An arginine on a loop of the target, a thioesterase domain-containing protein from Gammaproteobacteria, was the landmark of this site, making two hydrogen bonds to the backbone of an 85-residue minibinder.

Target sequence: MQNDIAESIFNVRVYFEDTDAGGMVYHSNYLNYAERARTEMLRNKGFSQAQLLQRDIAFVVRKIDIDYRYPAHLDDLLIIKSHIKELKRASLVFSQCVYHEHGRLLSELTVKVACIQLSHKKPCAMPTEIIRKLTSGSC

Starting binder: GPSYKVILEFPLDEKFKDKKEEVMETVLALAKKHGAEGYRFYVKMVDGEESVFLDLLNVKIALHIFIDFMEIFPEAEPYFFILPQ

In silico complex, binder last:
């Protein structure tokens, strides 16, 4: 609307398997939640991981910066908002925020991802149609 | 929701250091082609190399310019930055 960038919203319910004995989400599960959010963002734009692999394309994480502000607990509903912060020919940076359903910011991530040609394990240019879809604003 | 500024950076690296005028003209032509308005156009030194910059608020126009530039110059390595306002 004010900007034409795509913001993706992904909801996740905290399950027993995600928590410690005190009912708090293990820090590593925020990374898993964020990864699911990125995966669903691509899927909603028409690009499943399976389709990308058939094209010999993979997106691999190169770096994650994460800030843990407040804990999430068993049975919480989390809202993960994702958008593209930076694009290059063969990489992109996601900005991702994990909110509690009532609005509190629980965690904030910056994730650098490289596009690689999987069979040769080398950088490759992102297909133009992926770049266009990631910034379309639909979803 | 948040508002964002887009910064496009077109480095004048080893492949483009002698093509500054061509790069600048191409960026401005692409801005015109895609109807960019209210943009800021400038050249700045970044880590010892010049880069051509185009700052604008329209993400879709910025994306068109970015993609078209890469098609015109296949060896170029431009940057597309999205910054909160």
């Amino acid at each position: 609307m004010q900007n034409d960038i795509a913001e993706s919203i992904f909801n996740v319910r905290v399950y027993f398997e995600d928590t410690d004995a005190g009912g708090m989400v293990y820090h590593s599960n925020y990374l898993n939640y964020a990864e699911r959010a990125r995966t669903e963002m691509l899927r909603n734009k028409g690009f499943s991981q399976a389709q990308l692999l058939q094209r010999d394309i993979a997106f691999v994480v190169r770096k994650i910066d994460i800030d843990y502000r407040y804990p999430a607990h068993l049975d919480d509903l989390l809202i993960i908002k994702s958008h593209i912060k930076e694009l290059k020919r063969a990489s992109l940076v996601f900005s991702q925020c994990v909110y509690h359903e009532h609005g509190r910011l629980l965690s904030e991530l910056t994730v650098k991802v490289a596009c690689i040609q999987l069979s040769h394990k080398k950088p490759c240019a992102m297909p133009t149609e992926i770049i266009r879809k990631l910034t379309s604003g639909s979803c | 929701g948040p508002s964002y500024k887009v910064i496009l950076e077109f480095p004048l690296d080893e492949k483009f250091k002698d093509k500054k005028e061509e790069v600048m003209e191409t960026v401005l032509a692409l801005a015109k082609k895609h109807g960019a308005e209210g943009y800021r156009f400038y050249v700045k030194m970044v880590d010892g190399e010049e880069s051509v910059f185009l700052d604008l608020l329209n993400v879709k126009i910025a994306l068109h310019i970015f993609i078209d530039f890469m098609e015109i110059f296949p060896e170029a390595e431009p940057y597309f930055f999205i910054l909160p306002q």

Beside that arginine, Arg89, the target's Lys85 and Leu87 paired backbone to backbone with the binder's fourth strand. The binder's second helix lay across target Leu87, Ile131 and Arg132 and reached the target's N-terminus. All structures and outcomes here are computed, and none was measured at the bench. Each round made one or two swaps in the parent sequence, the best design up to that point.

## Round 1: Y79T

Binder Tyr79, on the fourth strand, rested against target Lys88. After Y79T, the binder was predicted to bind far more tightly, and the swap entered the parent sequence. Thr79 touched the same lysine, so the contacts did not explain the gain. Threonine's branched side chain favors extended backbone and may have steadied the pairing strand.

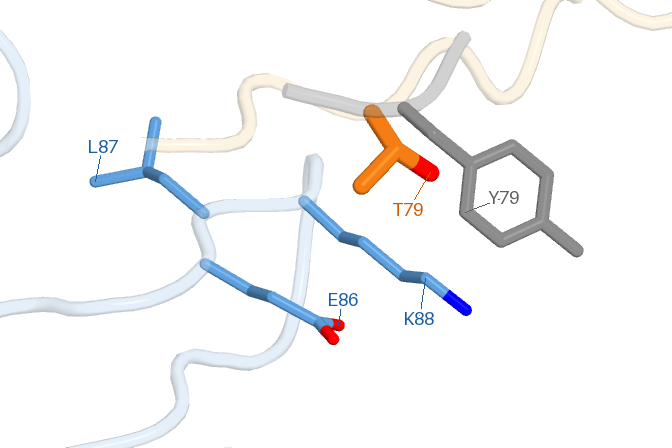
Y79T, with the old side chain in gray, the new one in orange, and target Glu86, Leu87 and Lys88 in blue. Each close-up shows one of several predicted models, with close polar atoms joined by dashes; only those that persist from model to model count as bonds in the text.

## Round 2: M70Q + F80E

Met70, on the binder's second helix, lay against target Arg89, while binder Phe80 covered target Leu87 and paired with its backbone. When M70Q + F80E was modeled, the complex was greatly destabilized. The binder could not be placed reliably. Losing two hydrophobic side chains probably undermined the interface, though neither swap could be blamed individually.

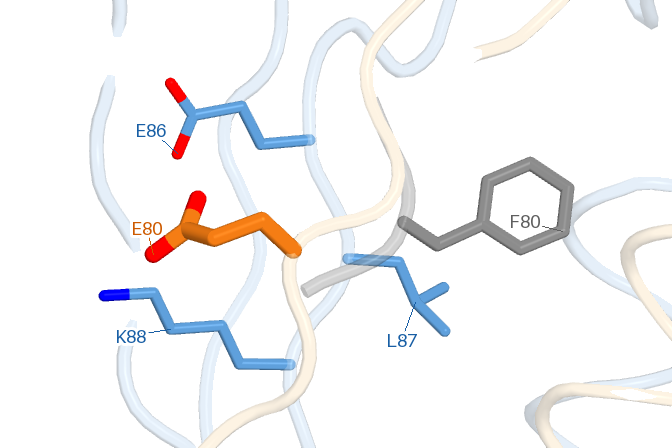
F80E near target Glu86, Leu87 and Lys88, with the variant laid onto the earlier design's pose.

## Round 3: P74E

Pro74, in a binder loop, hydrogen-bonded through its backbone to target Arg89. Introducing P74E was predicted to leave binding essentially intact, and the parent sequence stayed. Glu74 made the same bond, which presumably needed no particular side chain.

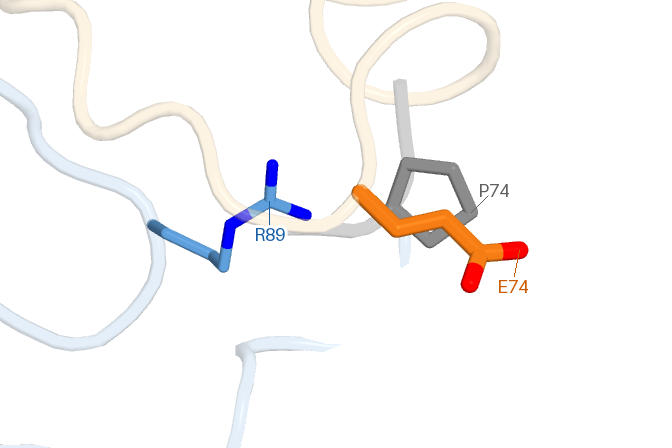
P74E beside target Arg89.

## Round 4: Y4T + F66M

Tyr4, on the binder's first strand, touched target Ile5, and Phe66, on its second helix, met target Leu87 and Lys88. For predicted binding, Y4T + F66M was strongly detrimental. Thr4 only grazed target Asp4 and Ile5, while Met66 kept both partners. Less complete packing without the aromatic rings was a plausible cause, at either position or both.

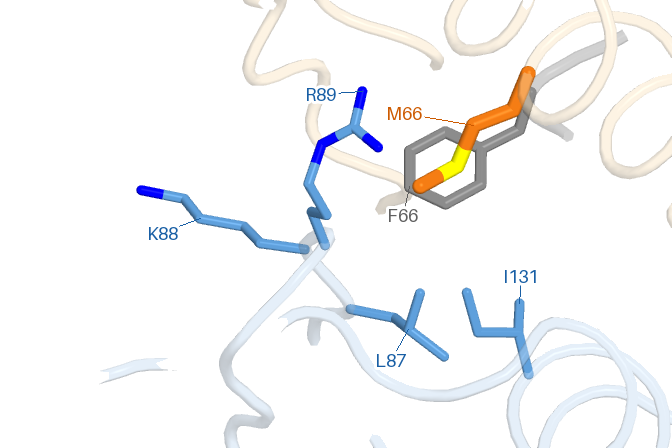
F66M among target Leu87, Lys88, Arg89 and Ile131.

## Round 5: T79D

Binder Thr79 sat against target Lys88. The T79D variant was expected to bind far less tightly than the parent sequence. Asp79 kept the contact and even added a salt bridge to the lysine. Aspartate is a poor strand former, so local backbone preference may have mattered more than charge pairing.

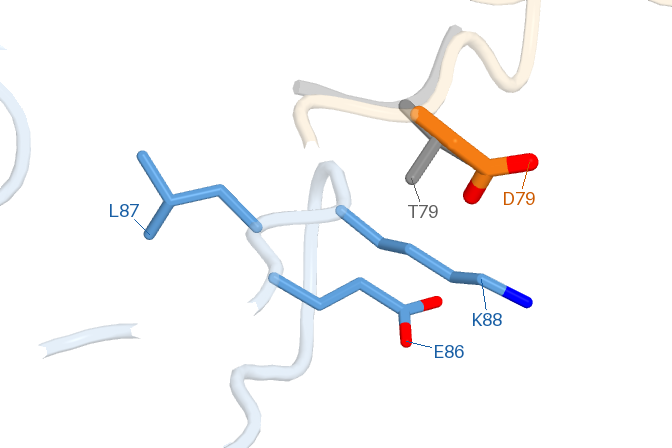
T79D opposite target Glu86, Leu87 and Lys88.

## Round 6: M70D

Binder Met70 leaned on target Arg89. The M70D variant was predicted to lose affinity. Asp70 still touched the arginine and formed a salt bridge with it, but binder Ala76 lost its backbone bond to that residue, and binder Leu63 left target Thr135. The short acid may have drawn the arginine out of a better arrangement.

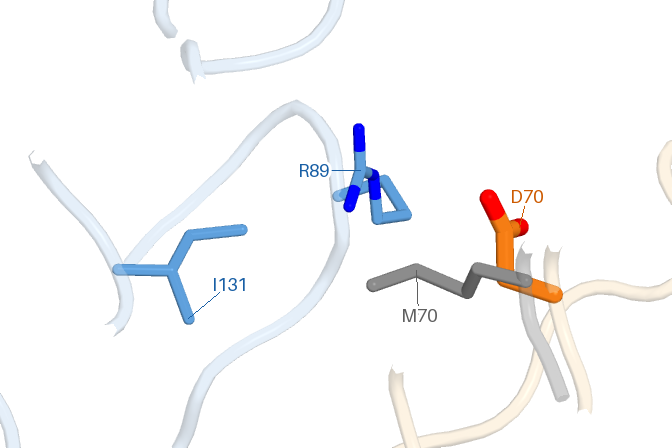
M70D with target Arg89 and Ile131.

## Round 7: I67D + M70L

On the binder's second helix, Ile67 nestled against target Thr128, Ile131 and Arg132, and Met70 against target Arg89. After I67D + M70L, predicted binding was much looser. Leu70 retained its contact, but Asp67 traded its packing for a salt bridge to Arg132, and binder Leu63 lost target Thr135. Charge on a nonpolar patch seemed the likelier culprit, although the swaps were not separated.

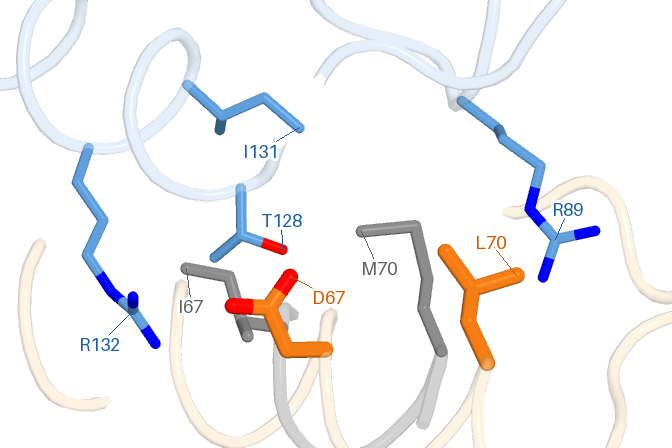
I67D + M70L facing target Arg89, Thr128, Ile131 and Arg132.

## Round 8: P74Q

Binder Pro74 offered its backbone carbonyl to target Arg89. When P74Q was modeled, the stability of the complex was about unchanged, and proline stayed. Gln74 only brushed the arginine, suggesting that this particular hydrogen bond was dispensable.

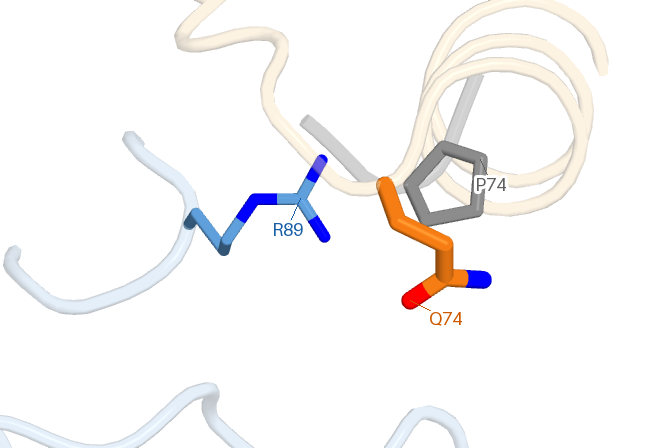
P74Q next to target Arg89.

## Round 9: V59F + F66R

Val59, early in the binder's second helix, touched target Asn3 and Ile5, and binder Phe66 covered target Leu87 and Lys88. Introducing V59F + F66R lowered predicted binding sharply. No trustworthy pose emerged from which to read contacts. The new ring may have crowded the interface, or the arginine may have been ill suited to a spot beside a leucine and a lysine.

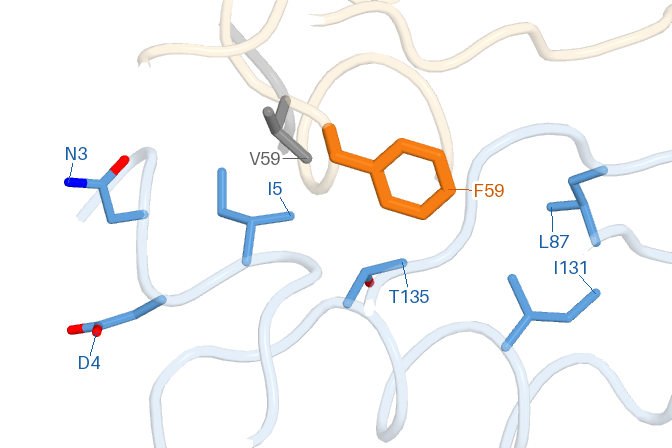
V59F with target Asn3, Asp4, Ile5, Leu87, Ile131 and Thr135.

## Round 10: Y4Q

Binder Tyr4 lay on target Ile5. For predicted binding, Y4Q was neutral, and it was not kept. Gln4 scarcely reached the isoleucine, so the ring apparently contributed little. That cast suspicion on F66M in round 4, though threonine at binder position 4 was never tested alone.

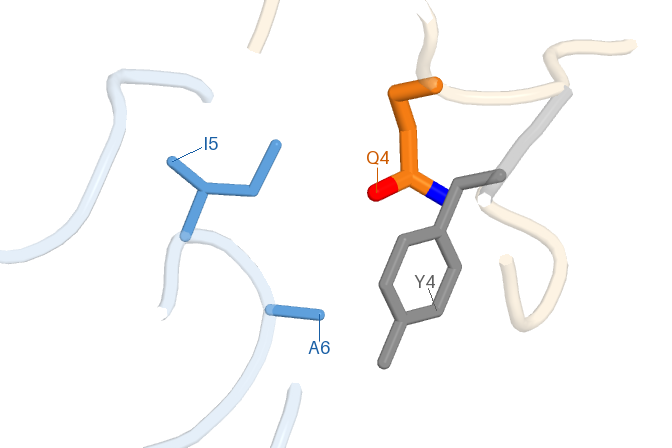
Y4Q near target Ile5 and Ala6, with the old binder laid onto the new pose.

## Round 11: M70W

Binder Met70 ran alongside target Arg89. The M70W variant was computed to bind far less tightly than the parent sequence. Trp70 still packed against the arginine, so the contacts gave no explanation. A rigid, bulky indole may have fitted poorly where a flexible chain had sat.

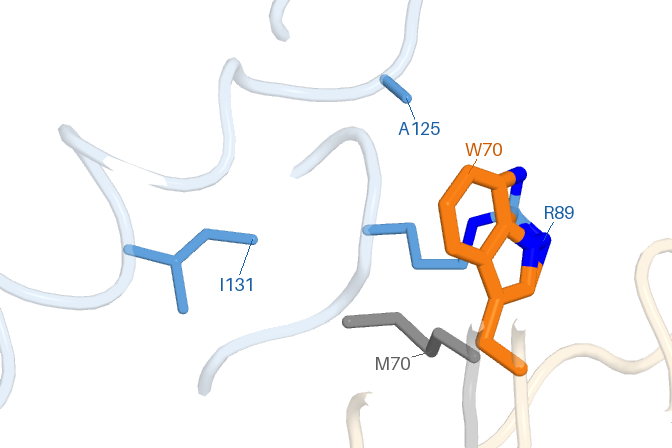
M70W among target Arg89, Ala125 and Ile131.

## Round 12: P78E

Pro78, just before the binder's fourth strand, only skimmed target Leu87, Lys88 and Arg89. The P78E variant was expected to lose affinity. Glu78 formed a salt bridge with Lys88, and the pose shifted. New contacts included backbone bonds from binder Met70 and Phe81 to target Arg89 and Leu87, respectively, but binder Tyr4, Ala76 and Thr79 lost their holds. Proline may have helped set the better orientation.

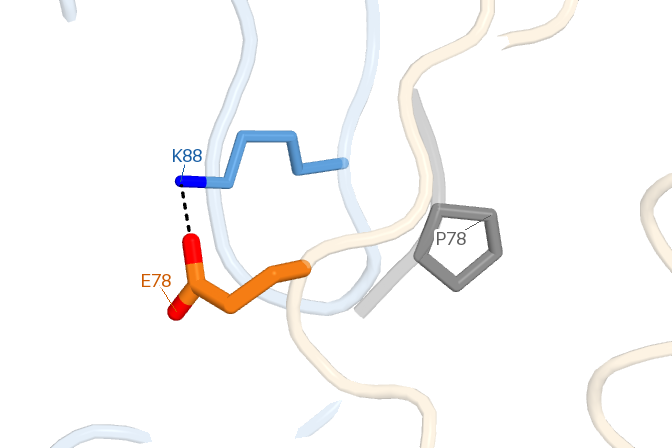
P78E beside target Lys88, with the old binder laid onto the new pose.

## Round 13: V59R

Binder Val59 contacted target Asn3 and Ile5. After V59R, the binder was predicted to bind much as before, and valine stayed. Arg59 packed against target Asp4 and Ile5 and hydrogen-bonded to the backbones of target Asp4 and Thr135. Those bonds may only have repaid the cost of ordering a long, charged side chain.

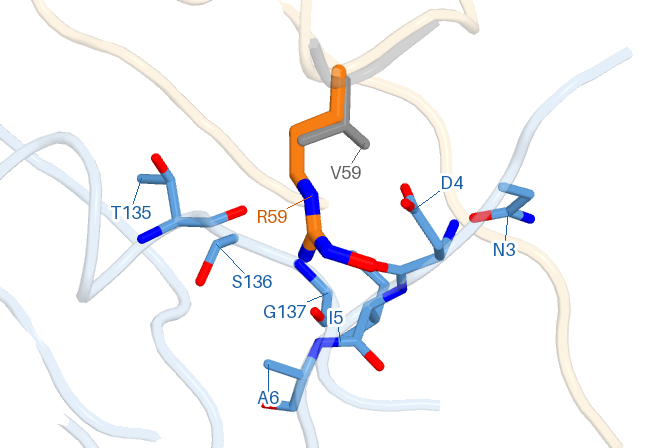
V59R with target Asn3, Asp4, Ile5, Thr135 and Ser136.

## Round 14: M70L + F80M

Binder Met70 and Phe80 rested on target Arg89 and Leu87, respectively. When M70L + F80M was modeled, the complex was about as stable as before, and neither swap was carried forward. Both residues kept the old contacts, Met80 also reached target Thr135, and binder Glu77 gained a salt bridge to Arg89. Set against round 2, this suggested that hydrophobic character mattered more than exact identity across the pair.

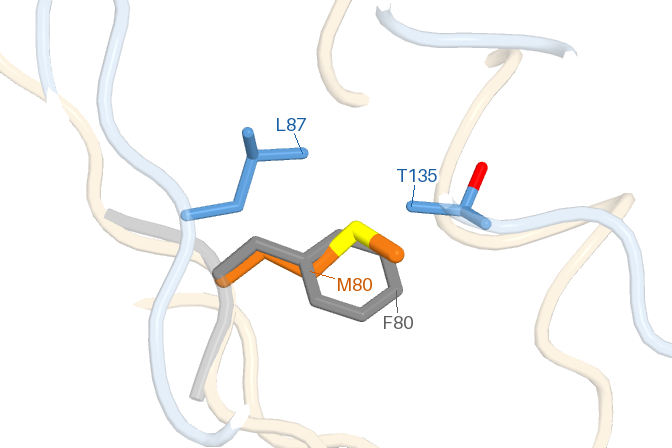
F80M with target Leu87 and Thr135.

## Round 15: F81R

Phe81, on the binder's pairing strand, lay against target Glu86. Introducing F81R raised predicted binding, and the swap joined the parent sequence. Arg81 formed a salt bridge with the glutamate, although binder Leu63 lost touch with target Arg132. A positive side chain probably suited this acidic neighbor better than a nonpolar ring.

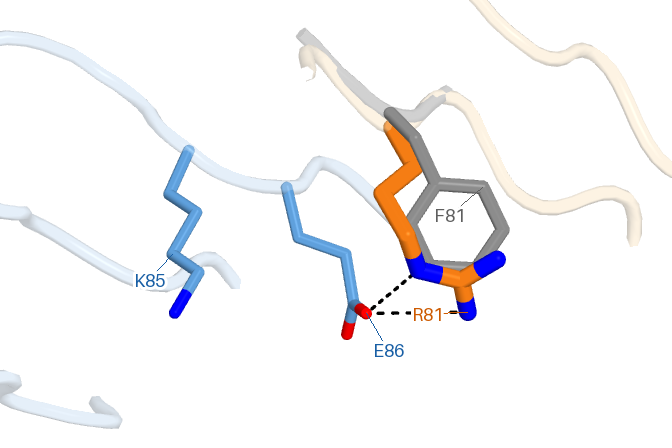
F81R opposite target Lys85 and Glu86.

## Round 16: L57T

Leu57, in the loop before the binder's second helix, made glancing contact with target Asn3. For computed binding, L57T was neutral, and leucine stayed. Thr57 had no persistent partner on the target, consistent with a peripheral position.

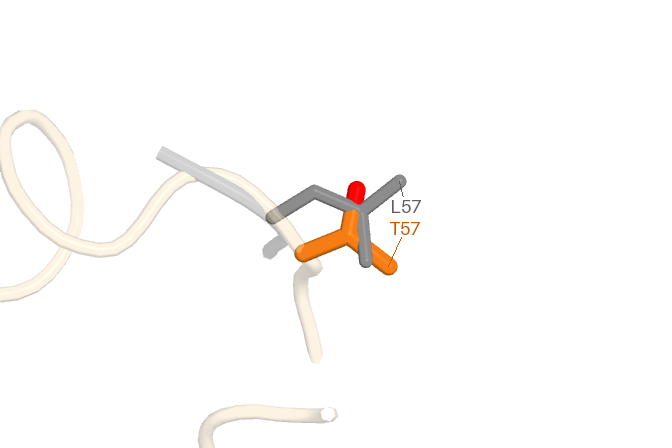
L57T, with no target residue near enough to be drawn.

## Round 17: H64N

His64, on the binder's second helix, had no lasting contact with the target. The H64N variant was predicted to bind more tightly than the parent sequence and replaced it. Asn64 hydrogen-bonded to target Arg132, and binder Leu63 regained its packing there. The amide may have held the arginine where the leucine could meet it.

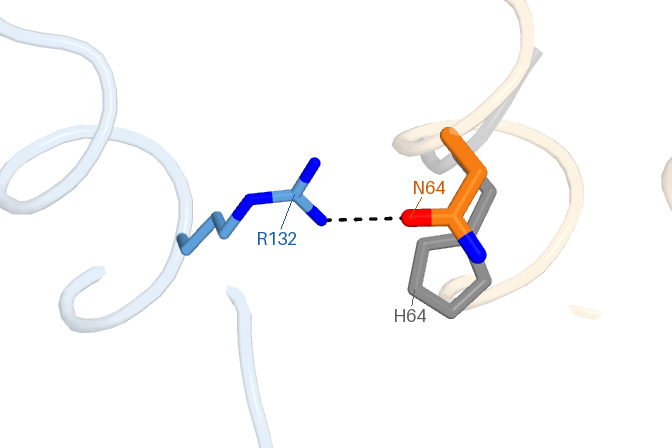
H64N beside target Arg132.

## Round 18: I67N

Binder Ile67 fitted against target Thr128, Ile131 and Arg132. The I67N variant lost predicted affinity. Asn67 hardly reached the latter two, binder Leu63 came off Ile131, and binder Asn64 lost its bond to Arg132. As round 7 had hinted, nonpolar bulk here seemed to support the neighboring contacts too.

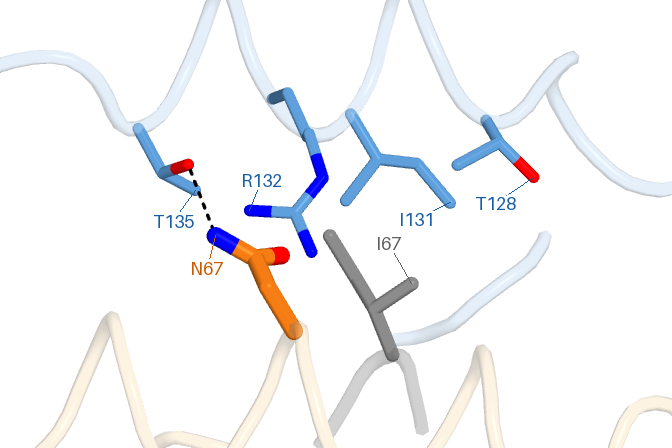
I67N facing target Thr128, Ile131, Arg132 and Thr135.

## Round 19: N58S + K60N

Around the start of the binder's second helix, Asn58 grazed target Asn3 and Lys60 had no regular target partner. After N58S + K60N, the binder was expected to bind more tightly, and both swaps were kept. Ser58 only brushed target Asp4, while Asn60 made a backbone hydrogen bond to Asp4 and another hydrogen bond to target Ser136. Binder Val59 also gained packing on target Thr135. The pair probably seated this end of the helix better, but their shares could not be separated.

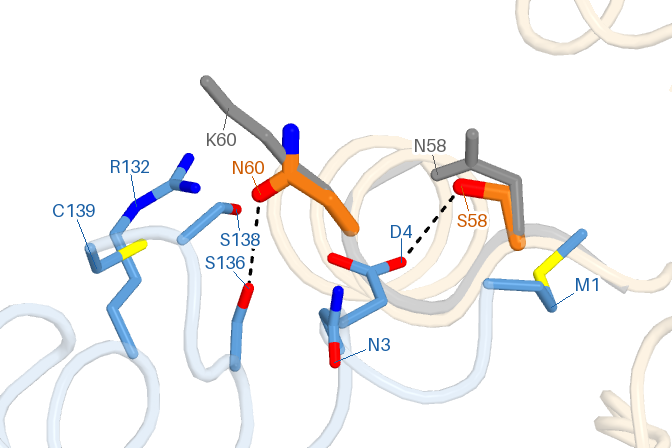
N58S + K60N near target Asn3, Asp4, Arg132 and Ser136.

## The resulting design

The best design combined Y79T + F81R + H64N + N58S + K60N. It was predicted to bind far better than the start, with a confidently modeled interface.

Final binder: GPSYKVILEFPLDEKFKDKKEEVMETVLALAKKHGAEGYRFYVKMVDGEESVFLDLLSVNIALNIFIDFMEIFPEAEPTFRILPQ

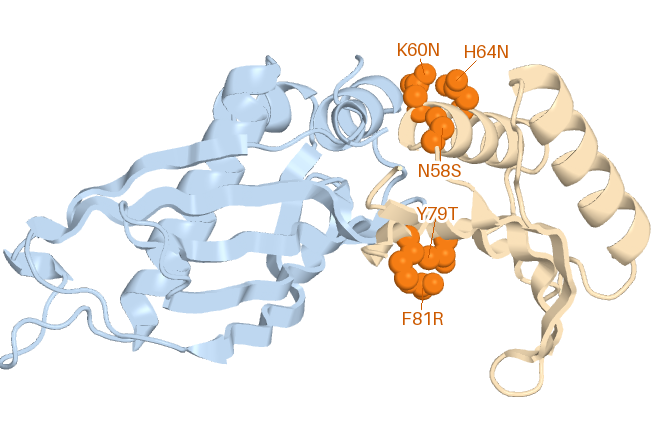
The whole final complex, with the target in pale blue, the binder in pale orange, and side chains that differ from the start as orange spheres.

## What this target wants

The predictions favored a binder strand paired with target Lys85 and Leu87 through the backbones of binder Ile82 and Phe80. Along it, threonine did best at position 79, and arginine at 81 complemented target Glu86.

They also favored hydrophobic side chains at binder positions 66 and 80 over target Leu87, at 63 and 67 against the target helix bearing Arg132, and at 70 beside target Arg89. Phenylalanine was the safest choice at 66, isoleucine at 67, and a medium-sized chain at 70, while the case for Leu63 rested on contacts alone. At the rim, small polar residues were preferred: asparagine at binder position 64, and serine and asparagine together at 58 and 60. Binder positions 4, 57 and 74 tolerated the single swaps tried, and 59 accepted arginine.

The predictions argued against polar replacements in the hydrophobic patch, tryptophan at binder position 70, and acids at 67, 70, 78 or 79. Each of those acids found a salt bridge, yet every variant carrying one was predicted to bind more weakly.